The starting design was a 123-residue nanobody set against a type II toxin-antitoxin system RelE/ParE family toxin from Lactobacillaceae, with its CDR3 along the target's N-terminal strand and a cluster of aromatic side chains on a neighbouring helix. All structures and binding effects described here were predicted by computation, and none was measured.

Target sequence: MVNINKELIQKELNKLKQKDNKEYQQIERLIFALSLRGRDLNRPQAASLRDDIYELRPKKHRVLYTFLGDDVVLLSICIKSGSKVSSKDFELALKRKKNILF

Starting design: QVQLQESGGGLVQAGDSLRLSCAASGRGASTYFMGWFRQAPGKEREFVAASYWGTDYADSVKGRFTISRNNAKNTVYLQMNSLKPEDTAVYYCVAFKFSLSFGSPYVRPEGYWGQGTQVTVSS

Predicted starting complex, target first:
């Protein structure tokens, strides 16, 4: 079991809850599964990207996250676009990850 | 405080079935989700299955293990079919919930653990 920090994306999640509650509930269930399973969470619910950055895989979005010790920090949320997270969306998550380390 | 009591462990042969039970008691026990973790010798404790808004299974047990719950008895069951030597472990029952505050940016799992029941699968 791991703790989850949603602070960086909490405003986006609140907006999504009002705009598309079904998608929001899927994301919330994936966050719960991540809290239980930590690094053991795998496809189809999550996948590894690169630079110790991972993705949760709801229907319409991707939620990017990283580990900080035994804790998880949610870095960004983006709209699913094809089979891969875009370079722009990944670089935002990487920038935020680097800011946590300082 | 929630107390958990596992039962149903034992020694079986590969291909056999076994059913674990875990009864939860104490104040507020009915409000917790329930699940199973296991720990093989020399390994870290790993997730097996959980019953919450649905069911969730580790990839290594999907299709072989089934979790179910009797809410009236606050009892969770793990039906283990087609057992393999690799399933040999101490199986721990867990009762857990999120510690969520409305508007809080943090999710903290809270849980109680049973003492474990040994499952040994011989080849």
């Amino acid at each position: 079991m791991v703790n989850i920090n949603k602070e960086l994306i909490q405003k986006e999640l609140n907006k999504l809850k009002q705009k598309d509650n079904k998608e929001y509930q899927q994301i919330e269930r994936l966050i719960f599964a991540l809290s239980l399973r930590g690094r053991d969470l795998n496809r189809p619910q999550a996948a590894s990207l690169r630079d110790d950055i991972y993705e949760l895989r709801p229907k319409k979005h991707r939620v990017l996250y990283t580990f900080l010790g035994d804790d998880v920090v949610l870095l960004s949320i983006c709209i699913k676009s094809g089979s891969k997270v875009s370079s722009k969306d990944f670089e935002l998550a990487l920038k935020r990850k680097k800011n946590i380390l300082f | 405080q929630v107390q958990l009591q596992e039962s149903g462990g034992g020694l079986v042969q590969a291909g056999d079935s076994l059913r674990l039970s875990c009864a939860a008691s104490g104040r507020g026990a009915s409000t917790y989700f329930m699940g199973w973790f296991r720990q093989a010798p020399g390994k870290e404790r790993e997730f097996v299955a959980a019953s919450y808004w649905g069911t969730d299974y580790a990839d290594s047990v999907k299709g072989r293990f089934t979790i179910s719950r009797n809410n009236a008895k606050n009892t969770v069951y793990l039906q283990m079919n087609s057992l393999k030597p690799e399933d040999t472990a101490v199986y721990y029952c867990v009762a857990f919930k999120f510690s969520l505050s409305f508007g809080s940016p943090y999710v903290r799992p809270e849980g109680y653990w049973g003492q474990g029941t040994q499952v040994t699968v011989s080849s």

Residues are numbered sequentially along each chain, not by an antibody scheme. On the strand side, binder P105 and V107 made backbone-to-backbone hydrogen bonds with target K6 and I4, while binder F96, P109 and W113 gathered around target M1. On the helix, binder F33, Y52, W53, F96 and F98 covered target F32, with Y52 and F96 also reaching target L36. Target R37 lay against binder F47 and formed a salt bridge with binder D56. Each change was made to the best design so far, called the parent.

The first change, Y52L, replaced a CDR2 tyrosine that rested on target F32 and L36. Next to the parent, the variant was predicted to bind about equally well. Leucine kept the contact with L36 but not F32, which suggested that aliphatic bulk could stand in for the ring. The change was not kept.

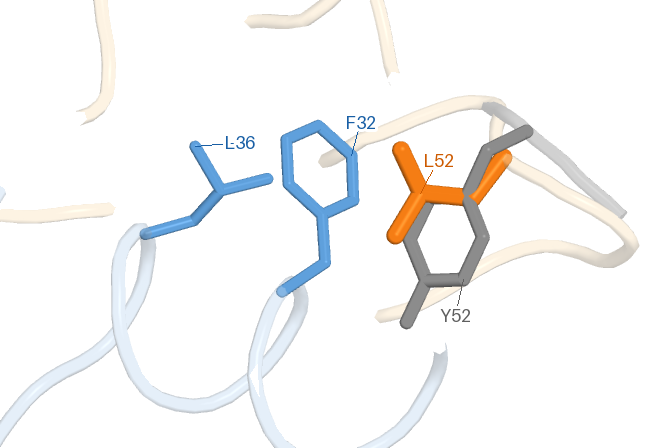
Y52L beside target F32 and L36, with the old binder laid onto the new pose, the old side chain gray, the new one orange and target residues blue. These views use one predicted model apiece and draw its polar contacts as dashes; the text follows the consensus of the predictions, so the two can differ.

G111A added a methyl group to a CDR3 glycine that had no lasting contact with the target. In the predictions, this design came out ahead of the parent. The alanine packed against target M1, binder F37 and F47 gained contact with target L36, and binder D56 added packing against target R37. The methyl probably filled a gap beside the methionine, and may also have steadied the backbone. G111A was carried forward.

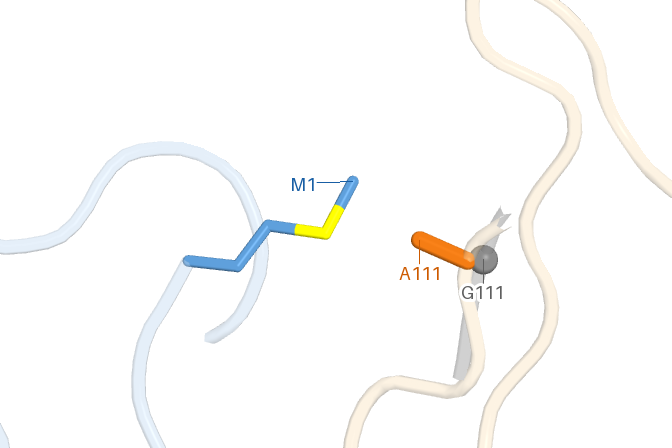
G111A beside target M1.

Y52G removed the CDR2 side chain that, in the new parent, leaned on target F32. Predicted affinity fell sharply. Glycine only grazed F32, and binder D56 lost its packing against target R37. Since leucine had been tolerated, the likely cost was the loss of hydrophobic bulk, perhaps compounded by a looser loop. The tyrosine stayed.

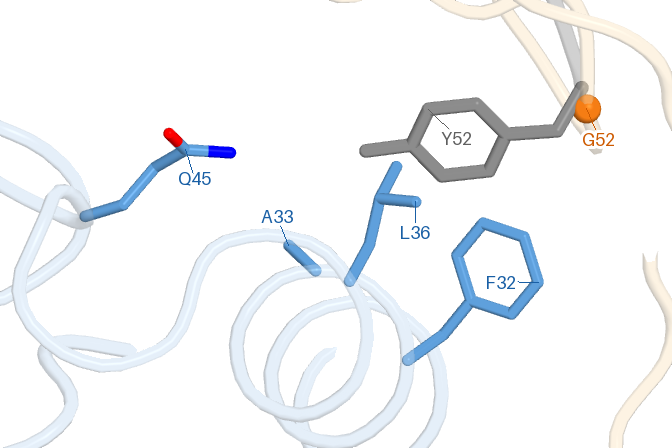
Y52G with target F32, A33, L36 and Q45.

W53F put a smaller ring in place of the CDR2 tryptophan lying across target R29 and F32. The variant was modelled as binding about as well as the parent. Phenylalanine held on to R29 alone. Target F32 also lost binder F33 and F96 but gained V107, a rearrangement that may have partly compensated. The change was set aside.

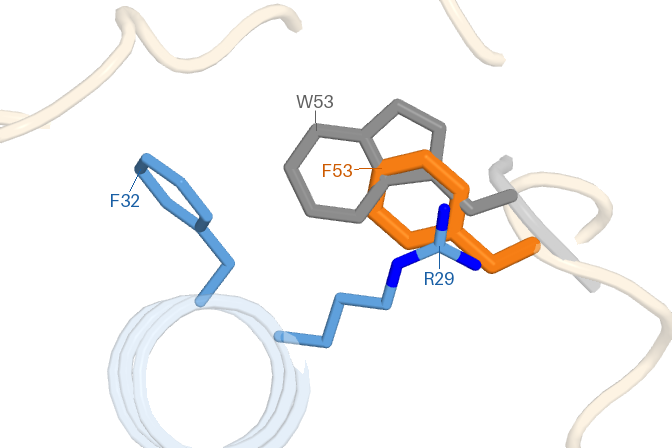
W53F with target R29 and F32.

D56Y replaced the CDR2 aspartate that packed against target R37 and paired with its charge. This design fell behind the parent in the calculations. The salt bridge was gone, and tyrosine merely brushed target R37 and Q45. New contacts from binder F47 to target D40 and from binder S104 to target K6 apparently could not make up for leaving the arginine without this acidic partner. D56 was retained.

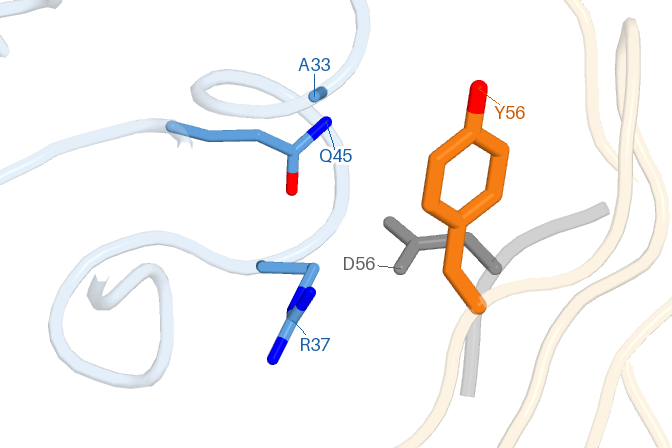
D56Y with target A33, R37 and Q45.

F98Y added a hydroxyl to a CDR3 ring seated on target F32, S35 and L36. Computed affinity held about steady. The tyrosine kept only F32, and binder F37 and F47 also left target L36, while binder P109 traded target N3 for S35 and binder W113 met target M1. Gains and losses seemed to cancel, and the parent stood.

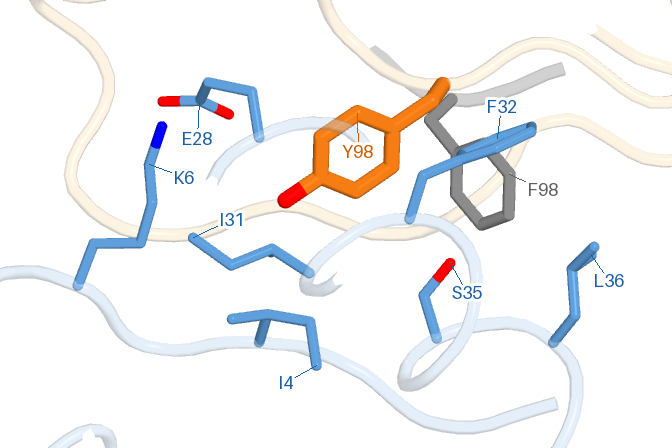
F98Y among target residues including F32, S35 and L36.

Y106F took the hydroxyl from a CDR3 tyrosine that, in this parent, lay along target I4 and N5. Predicted binding was much the same as the parent's. Phenylalanine lay against target N5 and E7, suggesting that the ring alone served adequately beside the strand. The change was not adopted.

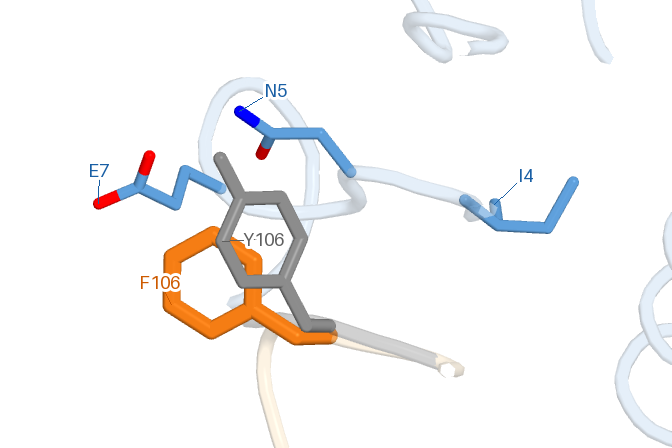
Y106F with target I4, N5 and E7.

S104G trimmed a CDR3 serine in only glancing contact with target K6 and Q10. The design came out roughly level with the parent in the predictions. The glycine backbone formed a hydrogen bond to K6 and binder F102 reached target E28, but binder P105 slipped off target E7. The loop appeared to have exchanged contacts without net benefit, and the serine remained.

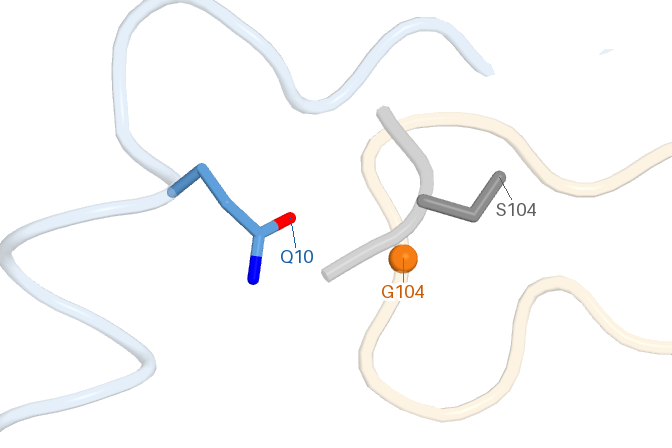
S104G beside target Q10.

S101G trimmed another CDR3 serine, one with no persistent partner on the target. With this change, predicted affinity rose. The backbones of G101 and binder S104 both gained hydrogen bonds to target K6, although binder F98 lost contact with target L36. Glycine can adopt backbone angles that are costly for other residues, and may have let the loop turn toward the lysine. S101G joined G111A in the parent.

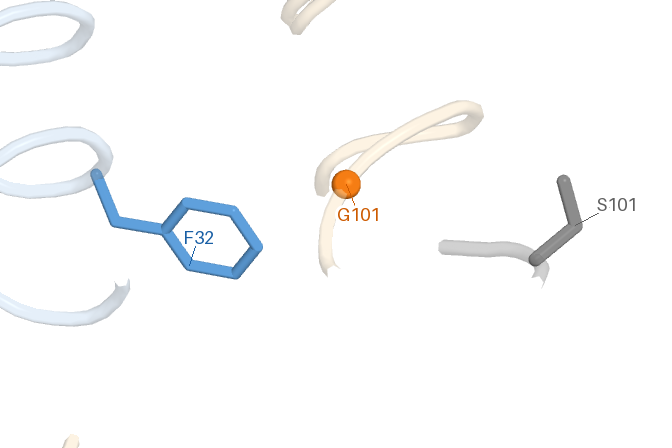
S101G near target F32, with the old binder laid onto the new pose.

R108N shortened and neutralized a CDR3 arginine that skimmed target N3. The variant was expected to bind about as well as the parent. Asparagine touched N3 just as lightly. Elsewhere, the binder's F102 backbone bonded to target K6 and Y24, while the hydrogen bonds from binder G101 to target K6 and binder D59 to target N42 disappeared. The arginine's charge seemed to matter little, and the parent was unchanged.

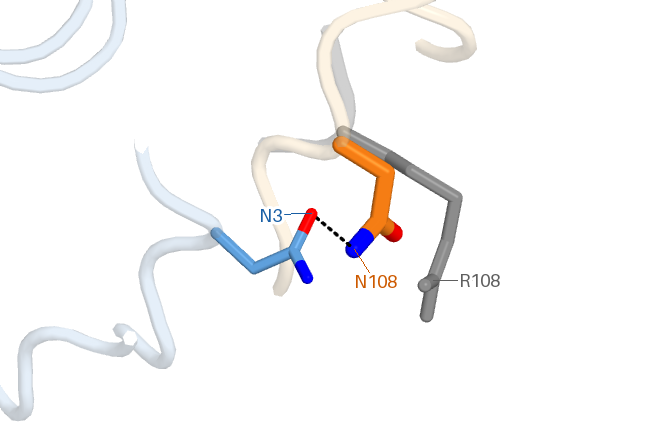
R108N beside target N3.

D59L exchanged a CDR2 aspartate, hydrogen-bonded to target N42, for a nonpolar side chain. The calculations placed this design about even with the parent. Leucine lost the bond and made only faint contact with N42. The bond was probably worth little, as is common where water can replace either partner. The change was dropped.

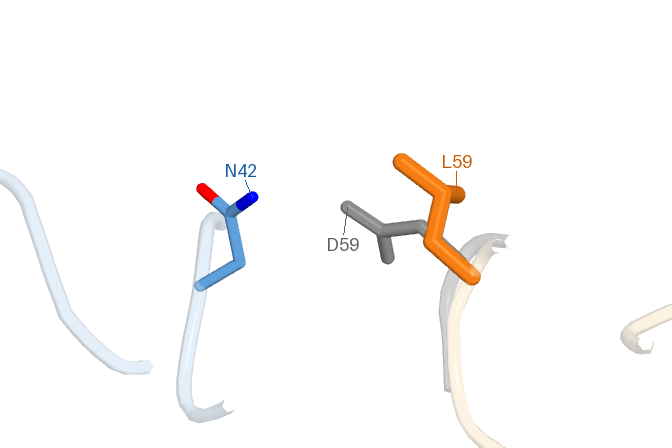
D59L beside target N42.

Y52N put a small polar residue in place of the CDR2 tyrosine, which by now only lightly touched target A33, L36 and Q45. Modelled affinity fell. Asparagine found no stable contact with the target, though the loss of such light contacts hardly explained the result. Taken with leucine and glycine, it suggested that a large hydrophobic residue here supported the surrounding aromatic cluster. Y52 was kept.

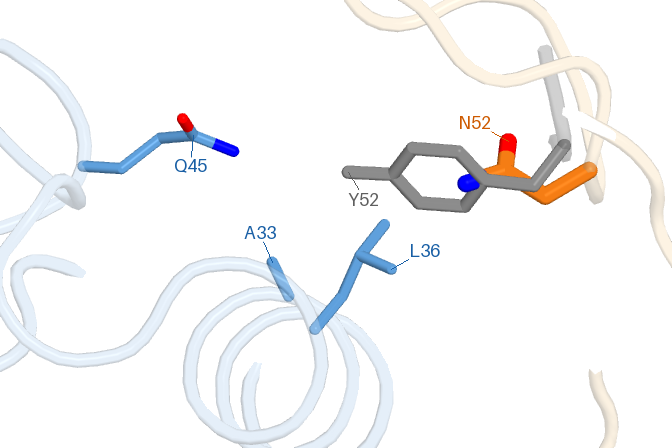
Y52N with target A33, L36 and Q45.

Y106K introduced a positive charge where the CDR3 tyrosine now packed against target N5 and E7 and hydrogen-bonded to E7. Compared with the parent, the variant was predicted to bind about equally well. Lysine still lay on N5 and made a salt bridge with E7, while binder V107 lost its packing on target K6. The ion pair plausibly just repaid the loss of the ring and its hydrogen bond. The change was not carried forward.

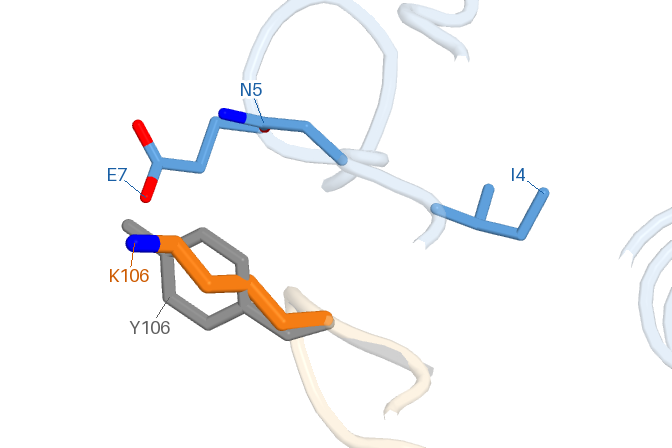
Y106K with target I4, N5 and E7.

P105V replaced the CDR3 proline that touched target E7 and paired its backbone with that of target K6. The design was computed to be about level with the parent. Valine preserved both interactions and reached target Q10, but K6 lost its hydrogen bond with binder G101 and its packing with binder V107. The backbone pairing evidently did not require proline, which nevertheless stayed.

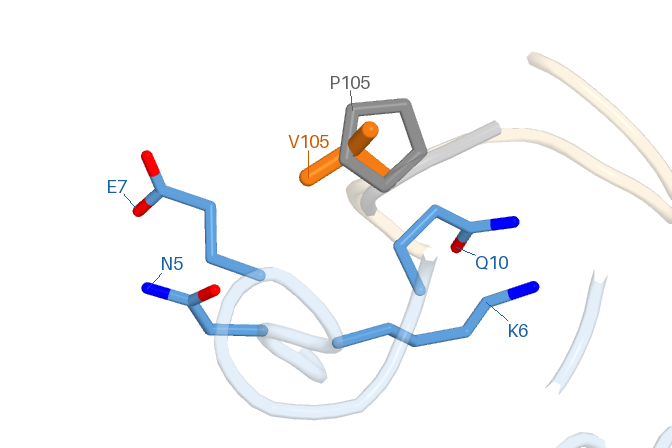
P105V with target N5, K6, E7 and Q10.

L100G removed a CDR3 leucine side chain that had no consistent contact with the target. Predicted affinity rose. Glycine had no such contact either, and binder V107 lost its packing on target K6, so the contacts did not explain the gain. Relief of loop strain or removal of an unused hydrophobic group may have contributed. L100G became part of the parent.

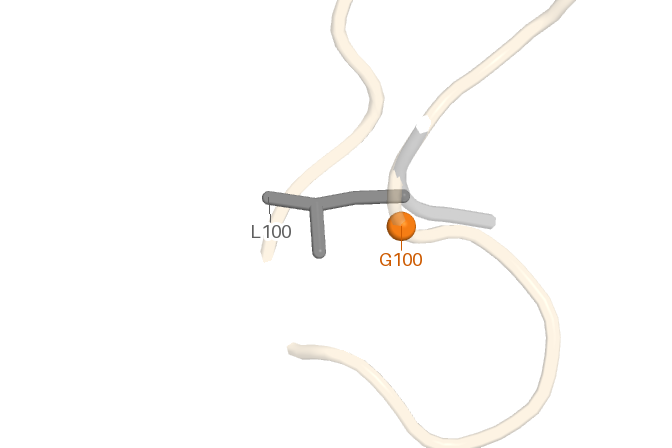
L100G, with no target residue close enough to be drawn.

Y106F was then made in this parent, where the tyrosine rested on target N5 and E7 and hydrogen-bonded to the latter. As before, the variant was modelled as binding about as well as its parent. Phenylalanine kept the packing without the hydrogen bond, implying that the hydroxyl added little. The parent was left as it was.

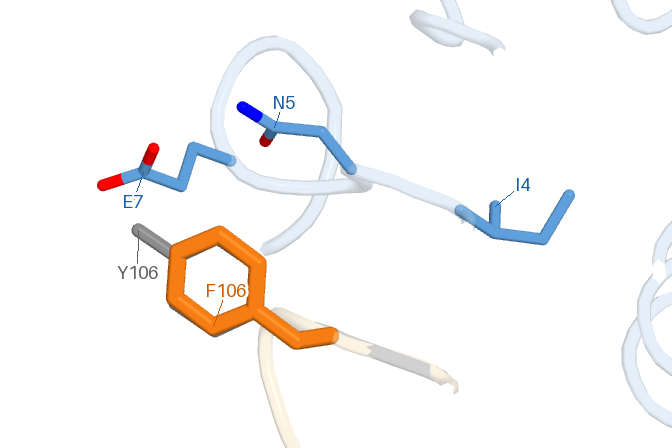
Y106F beside target I4, N5 and E7.

R108L replaced the CDR3 arginine, which now packed against target N3. The predictions put this design on a par with the parent. Leucine made the same contact, consistent with the earlier asparagine in suggesting that no charge was needed here. The change was not kept.

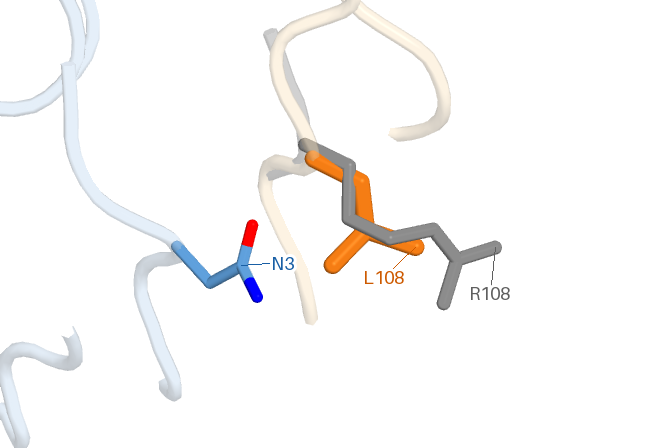
R108L beside target N3.

The best design overall was L100G/S101G/G111A: QVQLQESGGGLVQAGDSLRLSCAASGRGASTYFMGWFRQAPGKEREFVAASYWGTDYADSVKGRFTISRNNAKNTVYLQMNSLKPEDTAVYYCVAFKFSGGFGSPYVRPEAYWGQGTQVTVSS

It was predicted to bind far better than the starting design, and its interface was modelled with confidence. Binder F37, V94, F96, P109 and A111 surrounded target M1. The binder's CDR3 backbone hydrogen-bonded to target K6 through G101, S104 and P105, to target I4 through V107, and to target Y24 through G103. Binder F102 lay against target Y24, Q25, E28 and F32, and the salt bridge from binder D56 to target R37 persisted.

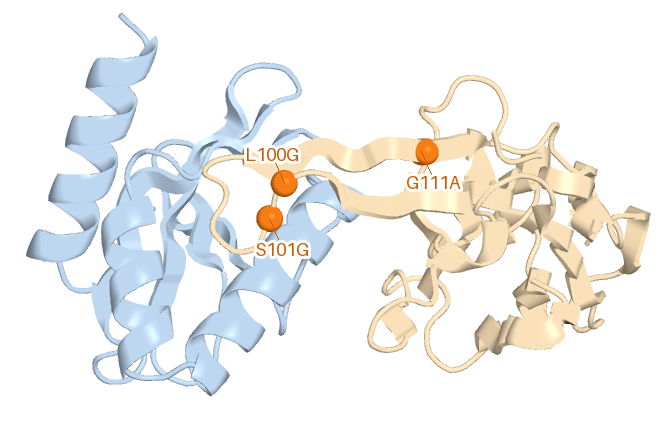
The whole final complex, with the target pale blue, the binder pale orange and the side chains that differ from the start as orange spheres.

For this target, the predictions favored a binder that covered M1, F32 and L36 with hydrophobic side chains, offered backbone hydrogen bonds to I4 and K6, and met R37 with an acid. In the nanobody, that meant an aromatic face including F37, F47, W53, F96, F98 and F102, a bulky tyrosine or leucine at 52, and aspartate at 56. Alanine was preferred to glycine at 111, beside target M1, whereas glycine was preferred at 100 and 101, where the original side chains had no steady hold on the target. Binder positions 53 and 98 each accepted another aromatic ring, and 59, 104, 105, 106 and 108 tolerated the replacements tried without gaining from them. The changes the predictions disfavored were trading the acid at 56 for tyrosine and shrinking position 52 to a small polar residue or, above all, to glycine.